# Nanobody variants against a putative pterin-4-alpha-carbinolamine dehydratase

The target is a putative pterin-4-alpha-carbinolamine dehydratase from Micromonosporaceae.

Target sequence: MRALFTSRTKHDYLSDALTLLHGWTRDGEQIRRTLVMDDTQHAALTERVKVVADALRLRPDISRRDTETRIRVGHGDGEPLTEGEVLLAARIEDAYRAVTAD

Starting nanobody, numbered sequentially along the chain: QWQLVESGGGLVQAGGSLRLSCTASGFTIDNRAMGWYRQTAGNEREWVAWILSELLKVYADSVKGRFTISRDNAKNTVYLQMNSLKPEDTAVYYCAAASFGPRGSDSNEYWGQGTPVTVSS

Predicted complex (target, then binder):
Amino acid sequence: MRALFTSRTKHDYLSDALTLLHGWTRDGEQIRRTLVMDDTQHAALTERVKVVADALRLRPDISRRDTETRIRVGHGDGEPLTEGEVLLAARIEDAYRAVTAD
Amino acid sequence: QWQLVESGGGLVQAGGSLRLSCTASGFTIDNRAMGWYRQTAGNEREWVAWILSELLKVYADSVKGRFTISRDNAKNTVYLQMNSLKPEDTAVYYCAAASFGPRGSDSNEYWGQGTPVTVSS
């Protein structure tokens, strides 16, 4: 019998995860990140993010302006962030570290 | 076809440590959130930890500072290092892998058969 959840809701641990995503800014129900990188790093980041985003069935908004790569995650339609969207943001940070190592 | 197999459980005295392993077969863990749950007799499964990335790991309050989740993608394996164990940590521990539906929402979770851990006082 599965009558009750015993401790934390999905929202609660997502809030903990968002607190740990340093550099990400909440903008309504979206989160955004601005990264400084050169064209080669931008291309490498974009390819790594595409693999993860496709696996999560997500379409983050990735754009480039001068030396900045600007990323938005979330639907922008008032729906709350999903666990997959938070996971994508965490994997974007992994990718950023990987392409800027050295 | 897809399996998660936990190992490393056993009997340990309070204050002791165990390292649980969970190896996936039939799929890769690389692009998945992986986690651990536990269940005591007569109760619902309780979330213990998720690993979302190399840099982002989240824990239940009851285990923070004592348990550490990690992954080795080359071995397709997730670990739970359990330190400073207490009798209340006695449970069957289950590995979980998230399967995401549209818009990245959860739609299914895959579970192992569990590995029992007993912490004696």

All structures and changes in binding described here are computed predictions, not measurements.

## Round 1: L56Y/P102N

In the starting parent, CDR2 residue L56 nestles among target A17, L20, L21 and A90, while P102 in CDR3 grazes target R57. The double substitution ranks worse and is dropped. It yields no reliable binding geometry. Tyrosine may be too large for the aliphatic patch, or losing proline may loosen CDR3.

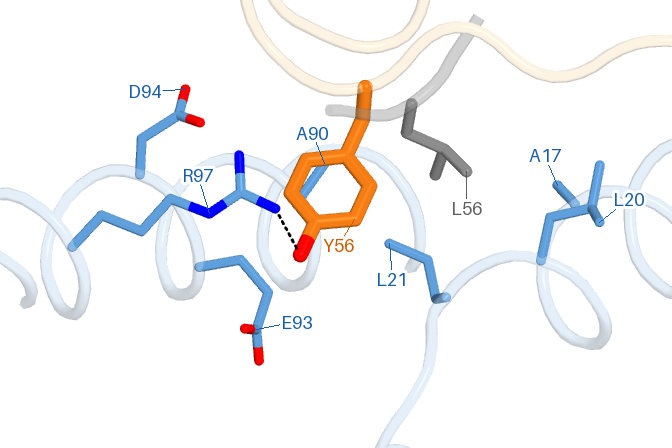
L56Y near target A17, L20, L21 and A90, with the old side chain gray, the new one orange and target residues blue. Only one of the repeated predictions is pictured each time, with dashes for its possible hydrogen bonds; some don't hold up in repeat predictions, and the text doesn't count them.

## Round 2: D30L

D30 in CDR1 forms a backbone hydrogen bond with target R91. Predicted binding is unchanged with leucine, and the parent is retained. L30 makes the same bond, which probably explains why the side chain matters little.

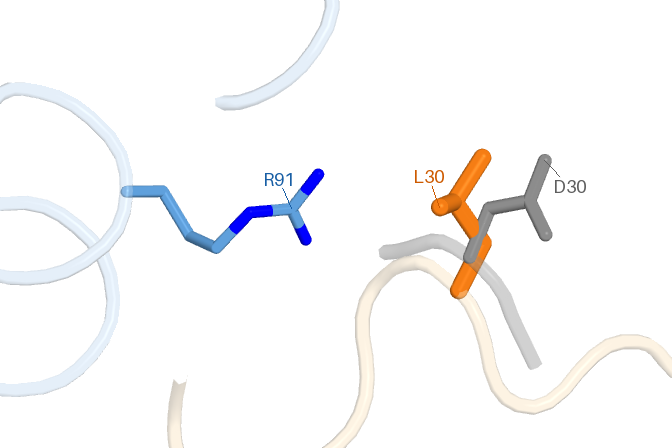
D30L beside target R91.

## Round 3: R32K/V58T

R32 in CDR1 lightly contacts target L87 and R91, and V58 in CDR2 rests against target Y13, D16 and A17. The pair is expected to reduce affinity and is not kept. The modelled complex is uncertain. Threonine may place a hydroxyl where a methyl fits better, although R32K could also contribute.

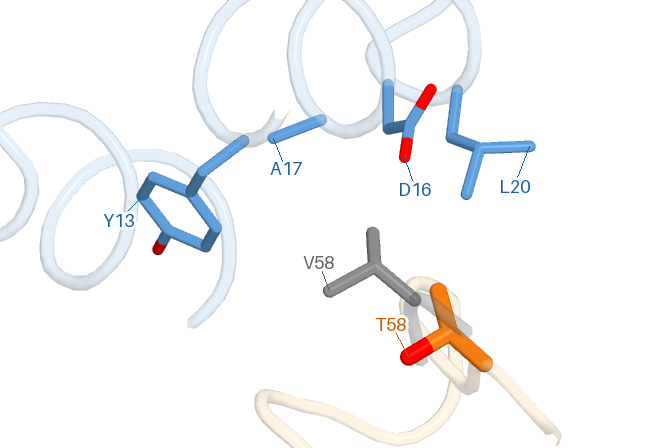
V58T with target Y13, D16, A17 and L20.

## Round 4: R103K

R103 in CDR3 lies against and hydrogen-bonds to target H75, forms a salt bridge with target D77 and makes a backbone hydrogen bond to target T82. Lysine is predicted to be deleterious, so arginine stays. The variant cannot be placed reliably. Positive charge alone seems insufficient, perhaps because lysine lacks the flat guanidinium group and its spread of hydrogen-bond donors.

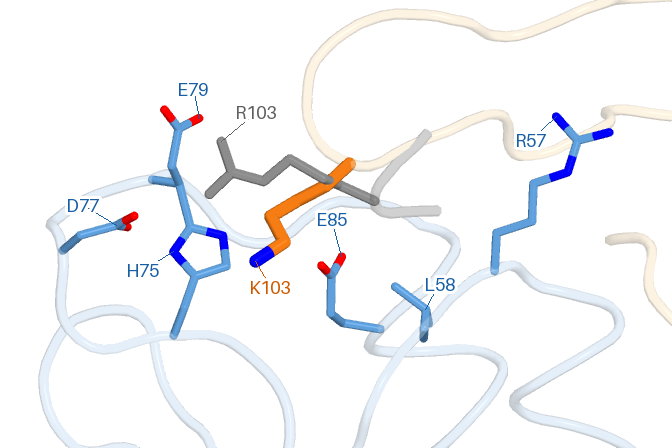
R103K near target H75, D77 and E79.

## Round 5: R103Y

Tyrosine replaces the same arginine, which engages target H75, D77 and T82. This variant ranks worse than the parent and is discarded. Its contacts are unresolved, but a flat ring with a hydroxyl apparently cannot replace arginine's combination of charge and shape.

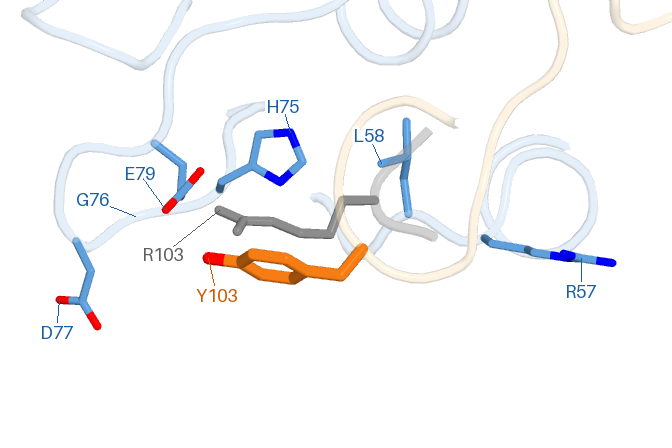
R103Y near target R57, L58, H75 and D77.

## Round 6: I29R/L52D

I29 in CDR1 only brushes target R91, whereas L52 in CDR2 covers target V86 and L87 and makes a backbone hydrogen bond to R91. Predicted binding is reduced, and the parent stands. No dependable arrangement emerges. Burying a carboxylate against hydrophobic residues is a plausible cost, as is bringing another arginine near target R91.

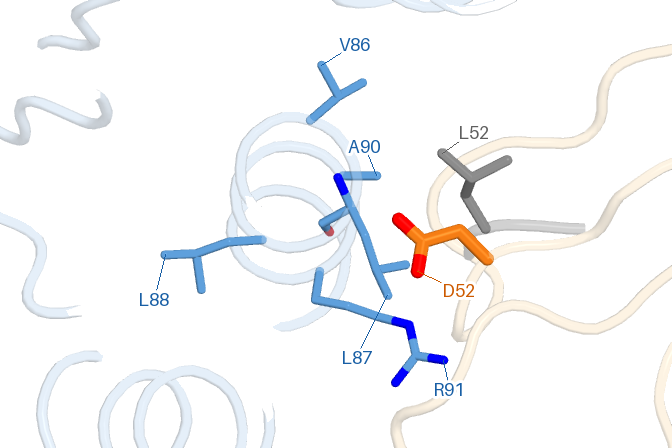
L52D, overlaid on the parent's pose, with target V86, L87 and R91.

## Round 7: D30Y/R103L

Binder D30 has a backbone bond to target R91, and binder R103 contacts target H75, D77 and T82. Replacing both is predicted to be harmful, and neither substitution is kept. The variant's placement is unclear. Earlier rounds point to R103L, which removes both charge and side-chain hydrogen bonding, but tyrosine at position 30 is not tested alone.

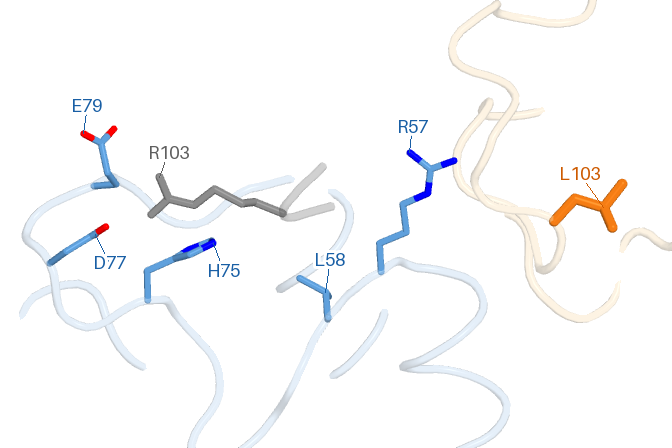
R103L, overlaid on the parent's pose, with target H75, D77 and E79.

## Round 8: W50H/L55D

In CDR2, W50 contacts target Y13, and L55 lies against target E93 and R97. The variant ranks far better and becomes the parent. H50 keeps the Y13 contact with a smaller ring, while D55 forms a salt bridge with R97 despite sitting near the acidic target D94. A polar residue probably suits this charged surface better than leucine, though the gain cannot be assigned to either substitution.

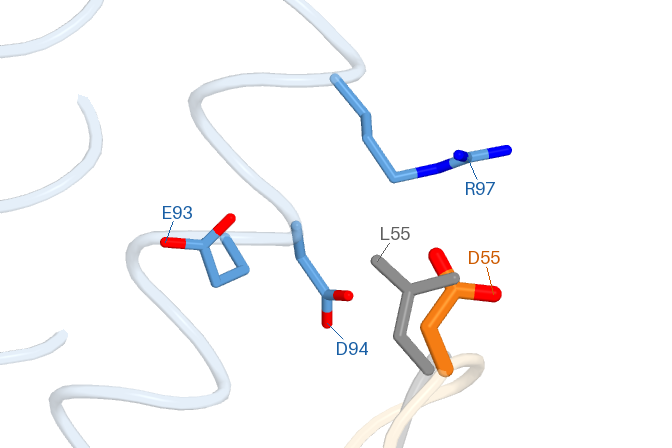
L55D with target E93, D94 and R97.

## Round 9: N31R

N31 in CDR1 touches target A55 and, in this parent, hydrogen-bonds to target R91. Arginine is expected to reduce affinity sharply and is rejected. No trustworthy complex is obtained. The longer, cationic side chain may crowd the site and repel R91.

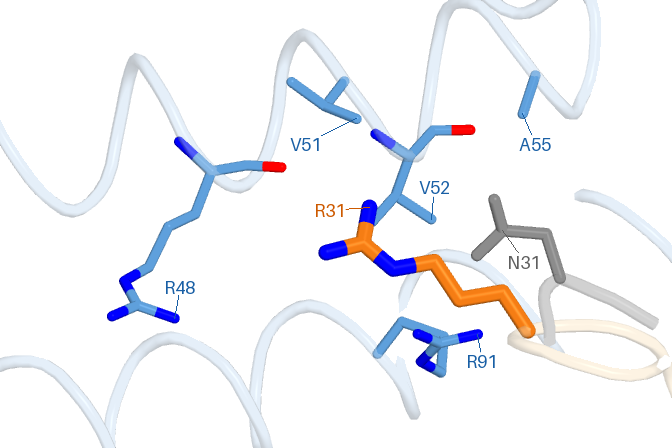
N31R, overlaid on the parent's pose, with target V51, V52, A55 and R91.

## Round 10: D55S

Binder D55 pairs with target R97 but lies close to the like charge of target D94. Serine is predicted to be beneficial and is carried forward. S55 hydrogen-bonds to both residues. Binder S53 also gains hydrogen bonds to target D94 and the A90 backbone, plus contact with R91. Removing the repulsion likely lets CDR2 settle against this helix, outweighing the lost salt bridge.

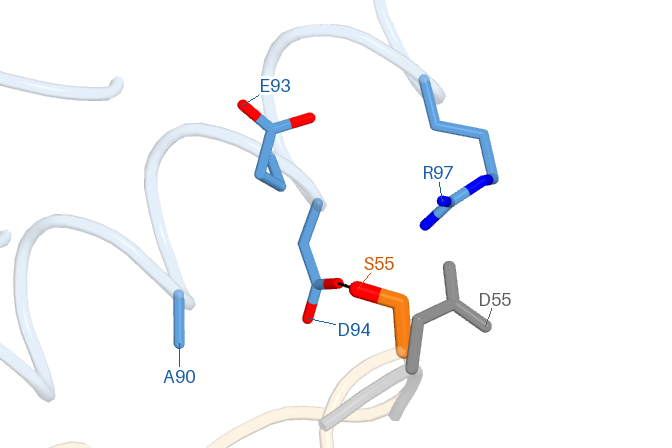
D55S with target A90, E93, D94 and R97.

## Round 11: A98R

A98 in CDR3 makes marginal contact with target E83. The substitution is predicted to be neutral, leaving the parent in place. R98 reaches E83 and forms a salt bridge, whose benefit may be offset by the cost of desolvating the charges.

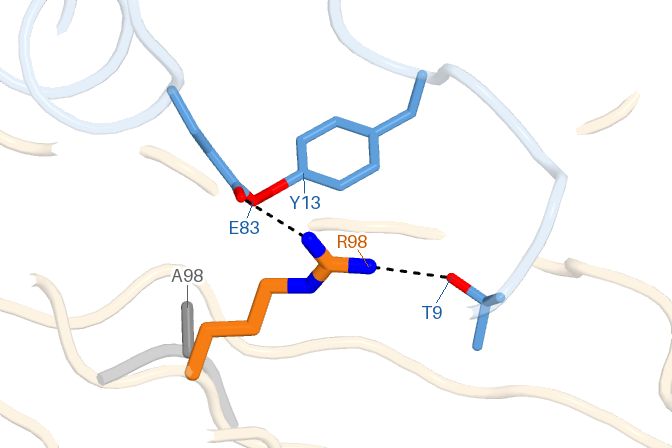
A98R with target T9, Y13 and E83.

## Round 12: A98R/D106F

Binder A98 is just within reach of target E83, and D106, also in CDR3, has no persistent target contact in this parent. Together the substitutions are expected to enhance affinity, and both enter the parent. R98 forms the E83 salt bridge and also leans on target Y13. F106 only skims E83, and binder F100 loses contact with target L56.

Comparison with round 11 suggests that D106F helps, at least alongside R98. It may act by removing an acid that could repel E83 or compete for the arginine.

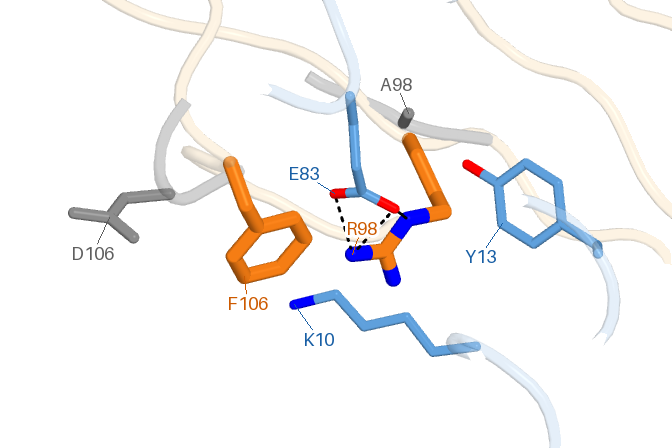
A98R/D106F with target K10, Y13 and E83.

## Round 13: R32A

R32 in CDR1 has only glancing contacts with target L87 and R91. Alanine is predicted to be harmless but offers no gain and is not adopted. A32 makes a backbone hydrogen bond to R91. Binder L52 and F100 gain contacts with target A17 and L56, respectively, while binder N31 loses target A55. The arginine appears dispensable, making V58T the likelier cause in round 3.

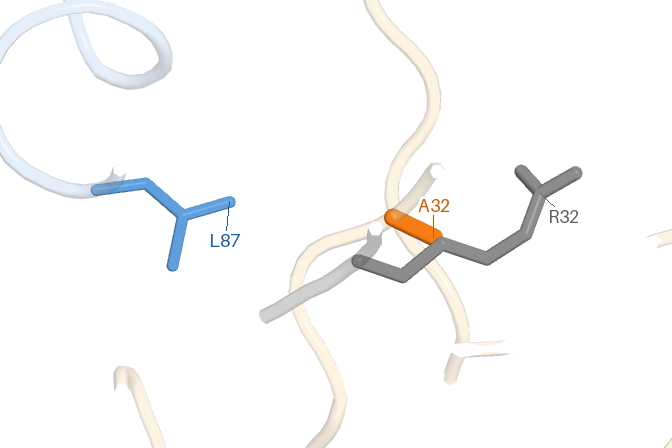
R32A beside target L87.

## Round 14: I29E/S53K

Binder I29 grazes target R91, while S53 in CDR2 fits against target A90 and R91 and hydrogen-bonds to D94 and the A90 backbone. Predicted binding is greatly reduced, and the variant is dropped.

E29 has no stable contact. K53 touches target L87 and A90 and forms a salt bridge with D94, and binder H50 gains a hydrogen bond to target Y13. However, binder D30, N31 and L52 lose their respective contacts with target R91, A55 and L87. Lysine may wedge open a closely fitted region, although I29E could share responsibility.

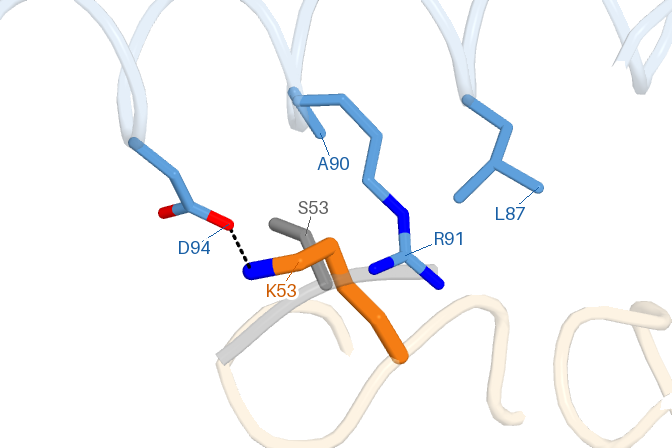
S53K with target L87, A90, R91 and D94.

## Round 15: L56K/F106M

Binder L56 occupies the patch formed by target A17, L20, L21 and A90, and binder F106 lightly touches target E83. The pair ranks worse and is set aside. K56 hydrogen-bonds to the L20 backbone and lies along target A90 and E93, while M106 remains peripheral. Binder L52 picks up target A17, but binder S55 no longer rests against target R97. Poorer filling of the hydrophobic patch is the likeliest explanation, though neither substitution is isolated.

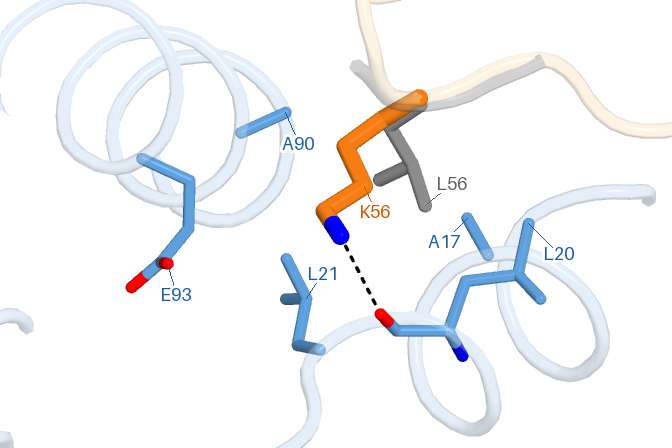
L56K with target A17, L20, L21, A90 and E93.

## Round 16: G101H/G104P

In CDR3, G101 brushes target L56, and G104 makes backbone hydrogen bonds with target T82 and G84. The combination is predicted to be deleterious, so both glycines remain. Neither new residue holds a target contact, and contacts shift elsewhere, with binder L52 losing its bond to target R91 and binder V58 leaving target Y13. Proline lacks an amide hydrogen and restricts the backbone, which probably disrupts the loop, although histidine may also contribute.

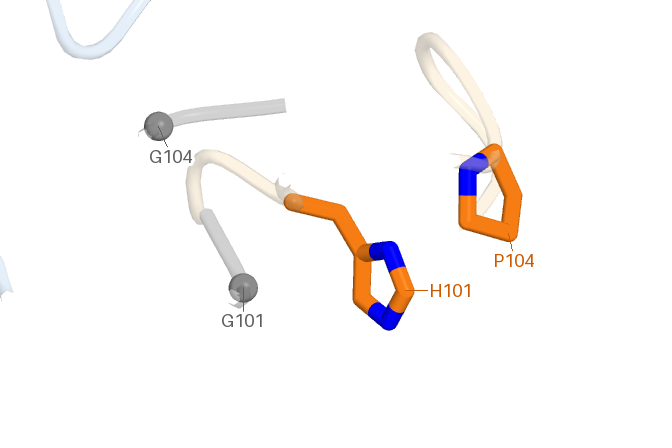
G101H/G104P, with the parent overlaid on the variant's pose and no target residue close enough to draw.

## Round 17: H50F/L52N

Binder H50 and L52 both contact target Y13, and L52 also covers target V86 and L87 and has a backbone bond to R91. This variant ranks far worse and is discarded. Its binding geometry is undetermined. A polar amide on the hydrophobic surface is a likely cause, consistent with round 6, but an effect of H50F cannot be excluded.

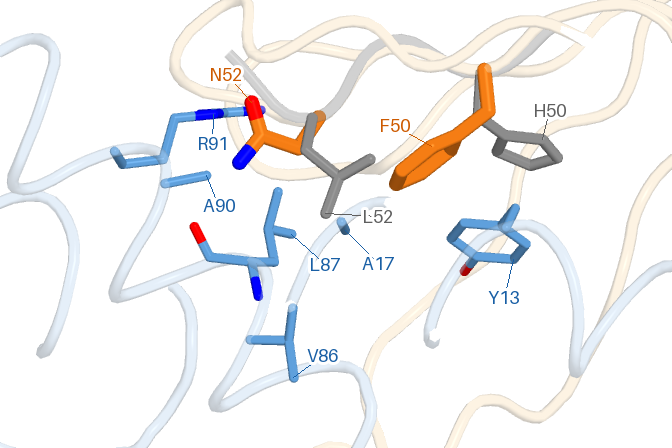
H50F/L52N, overlaid on the parent's pose, with target Y13, V86, L87 and R91.

## Round 18: K57V

K57 in CDR2 makes minimal contact with target L20. Valine is predicted to be harmful, and the parent is kept. V57 touches L20 just as lightly, and binder E54 gains contact with target D94. These contacts do not explain the result.

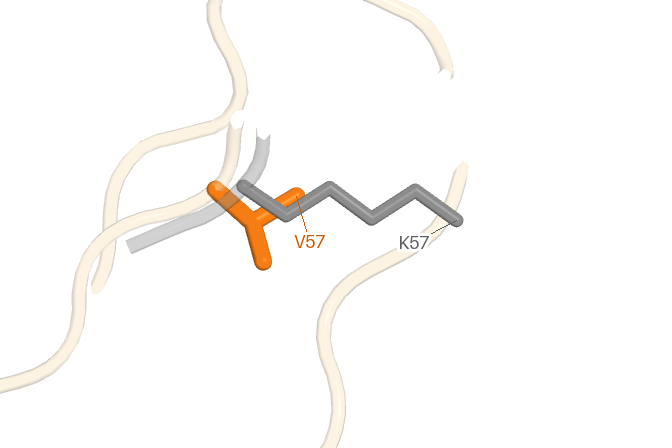
K57V, with no target residue close enough to draw.

## Final design and interface preferences

The best design is the round 12 variant, which carries W50H/L55S/A98R/D106F relative to the start. It ranks far better than the starting nanobody, and its interface is predicted with confidence.

Final sequence: QWQLVESGGGLVQAGGSLRLSCTASGFTIDNRAMGWYRQTAGNEREWVAHILSESLKVYADSVKGRFTISRDNAKNTVYLQMNSLKPEDTAVYYCAARSFGPRGSFSNEYWGQGTPVTVSS

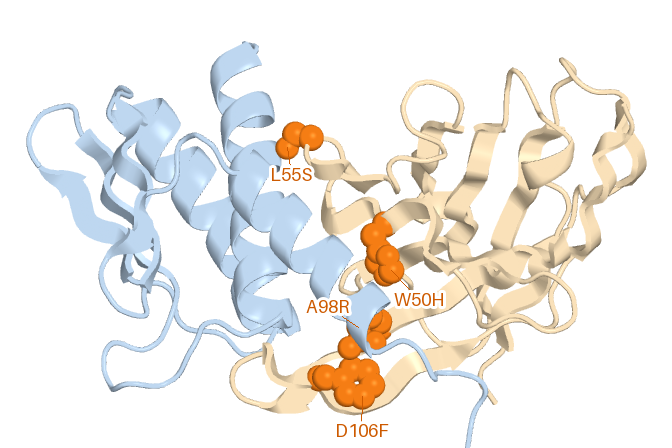
The final complex, with the target pale blue, the binder pale orange and the W50H/L55S/A98R/D106F side chains as orange spheres.

The predictions favor an interface carried by CDR2 and CDR3. In CDR2, aliphatic L52, L56 and V58 cover the target surface around Y13, A17, L20, V86 and L87, with binder H50 beside target Y13. Small, uncharged hydrogen-bonding residues at binder positions 53 and 55 suit the target helix from A90 to R97. In CDR3, the preferred arrangement has arginine at 103 against target H75, glycine at 104 bonded to target T82 and G84, and F100 against target L87. Binder R98 pairs with target E83, but brings a predicted gain only with D106F.

Binder positions 30 and 32 appear tolerant, whereas asparagine is strongly preferred to arginine at 31. The predictions also argue against replacing binder R103 or placing valine at 57. On the weaker evidence of paired substitutions, they disfavor polar residues at 52, 56 and 58, a long side chain at 53 and proline at 104.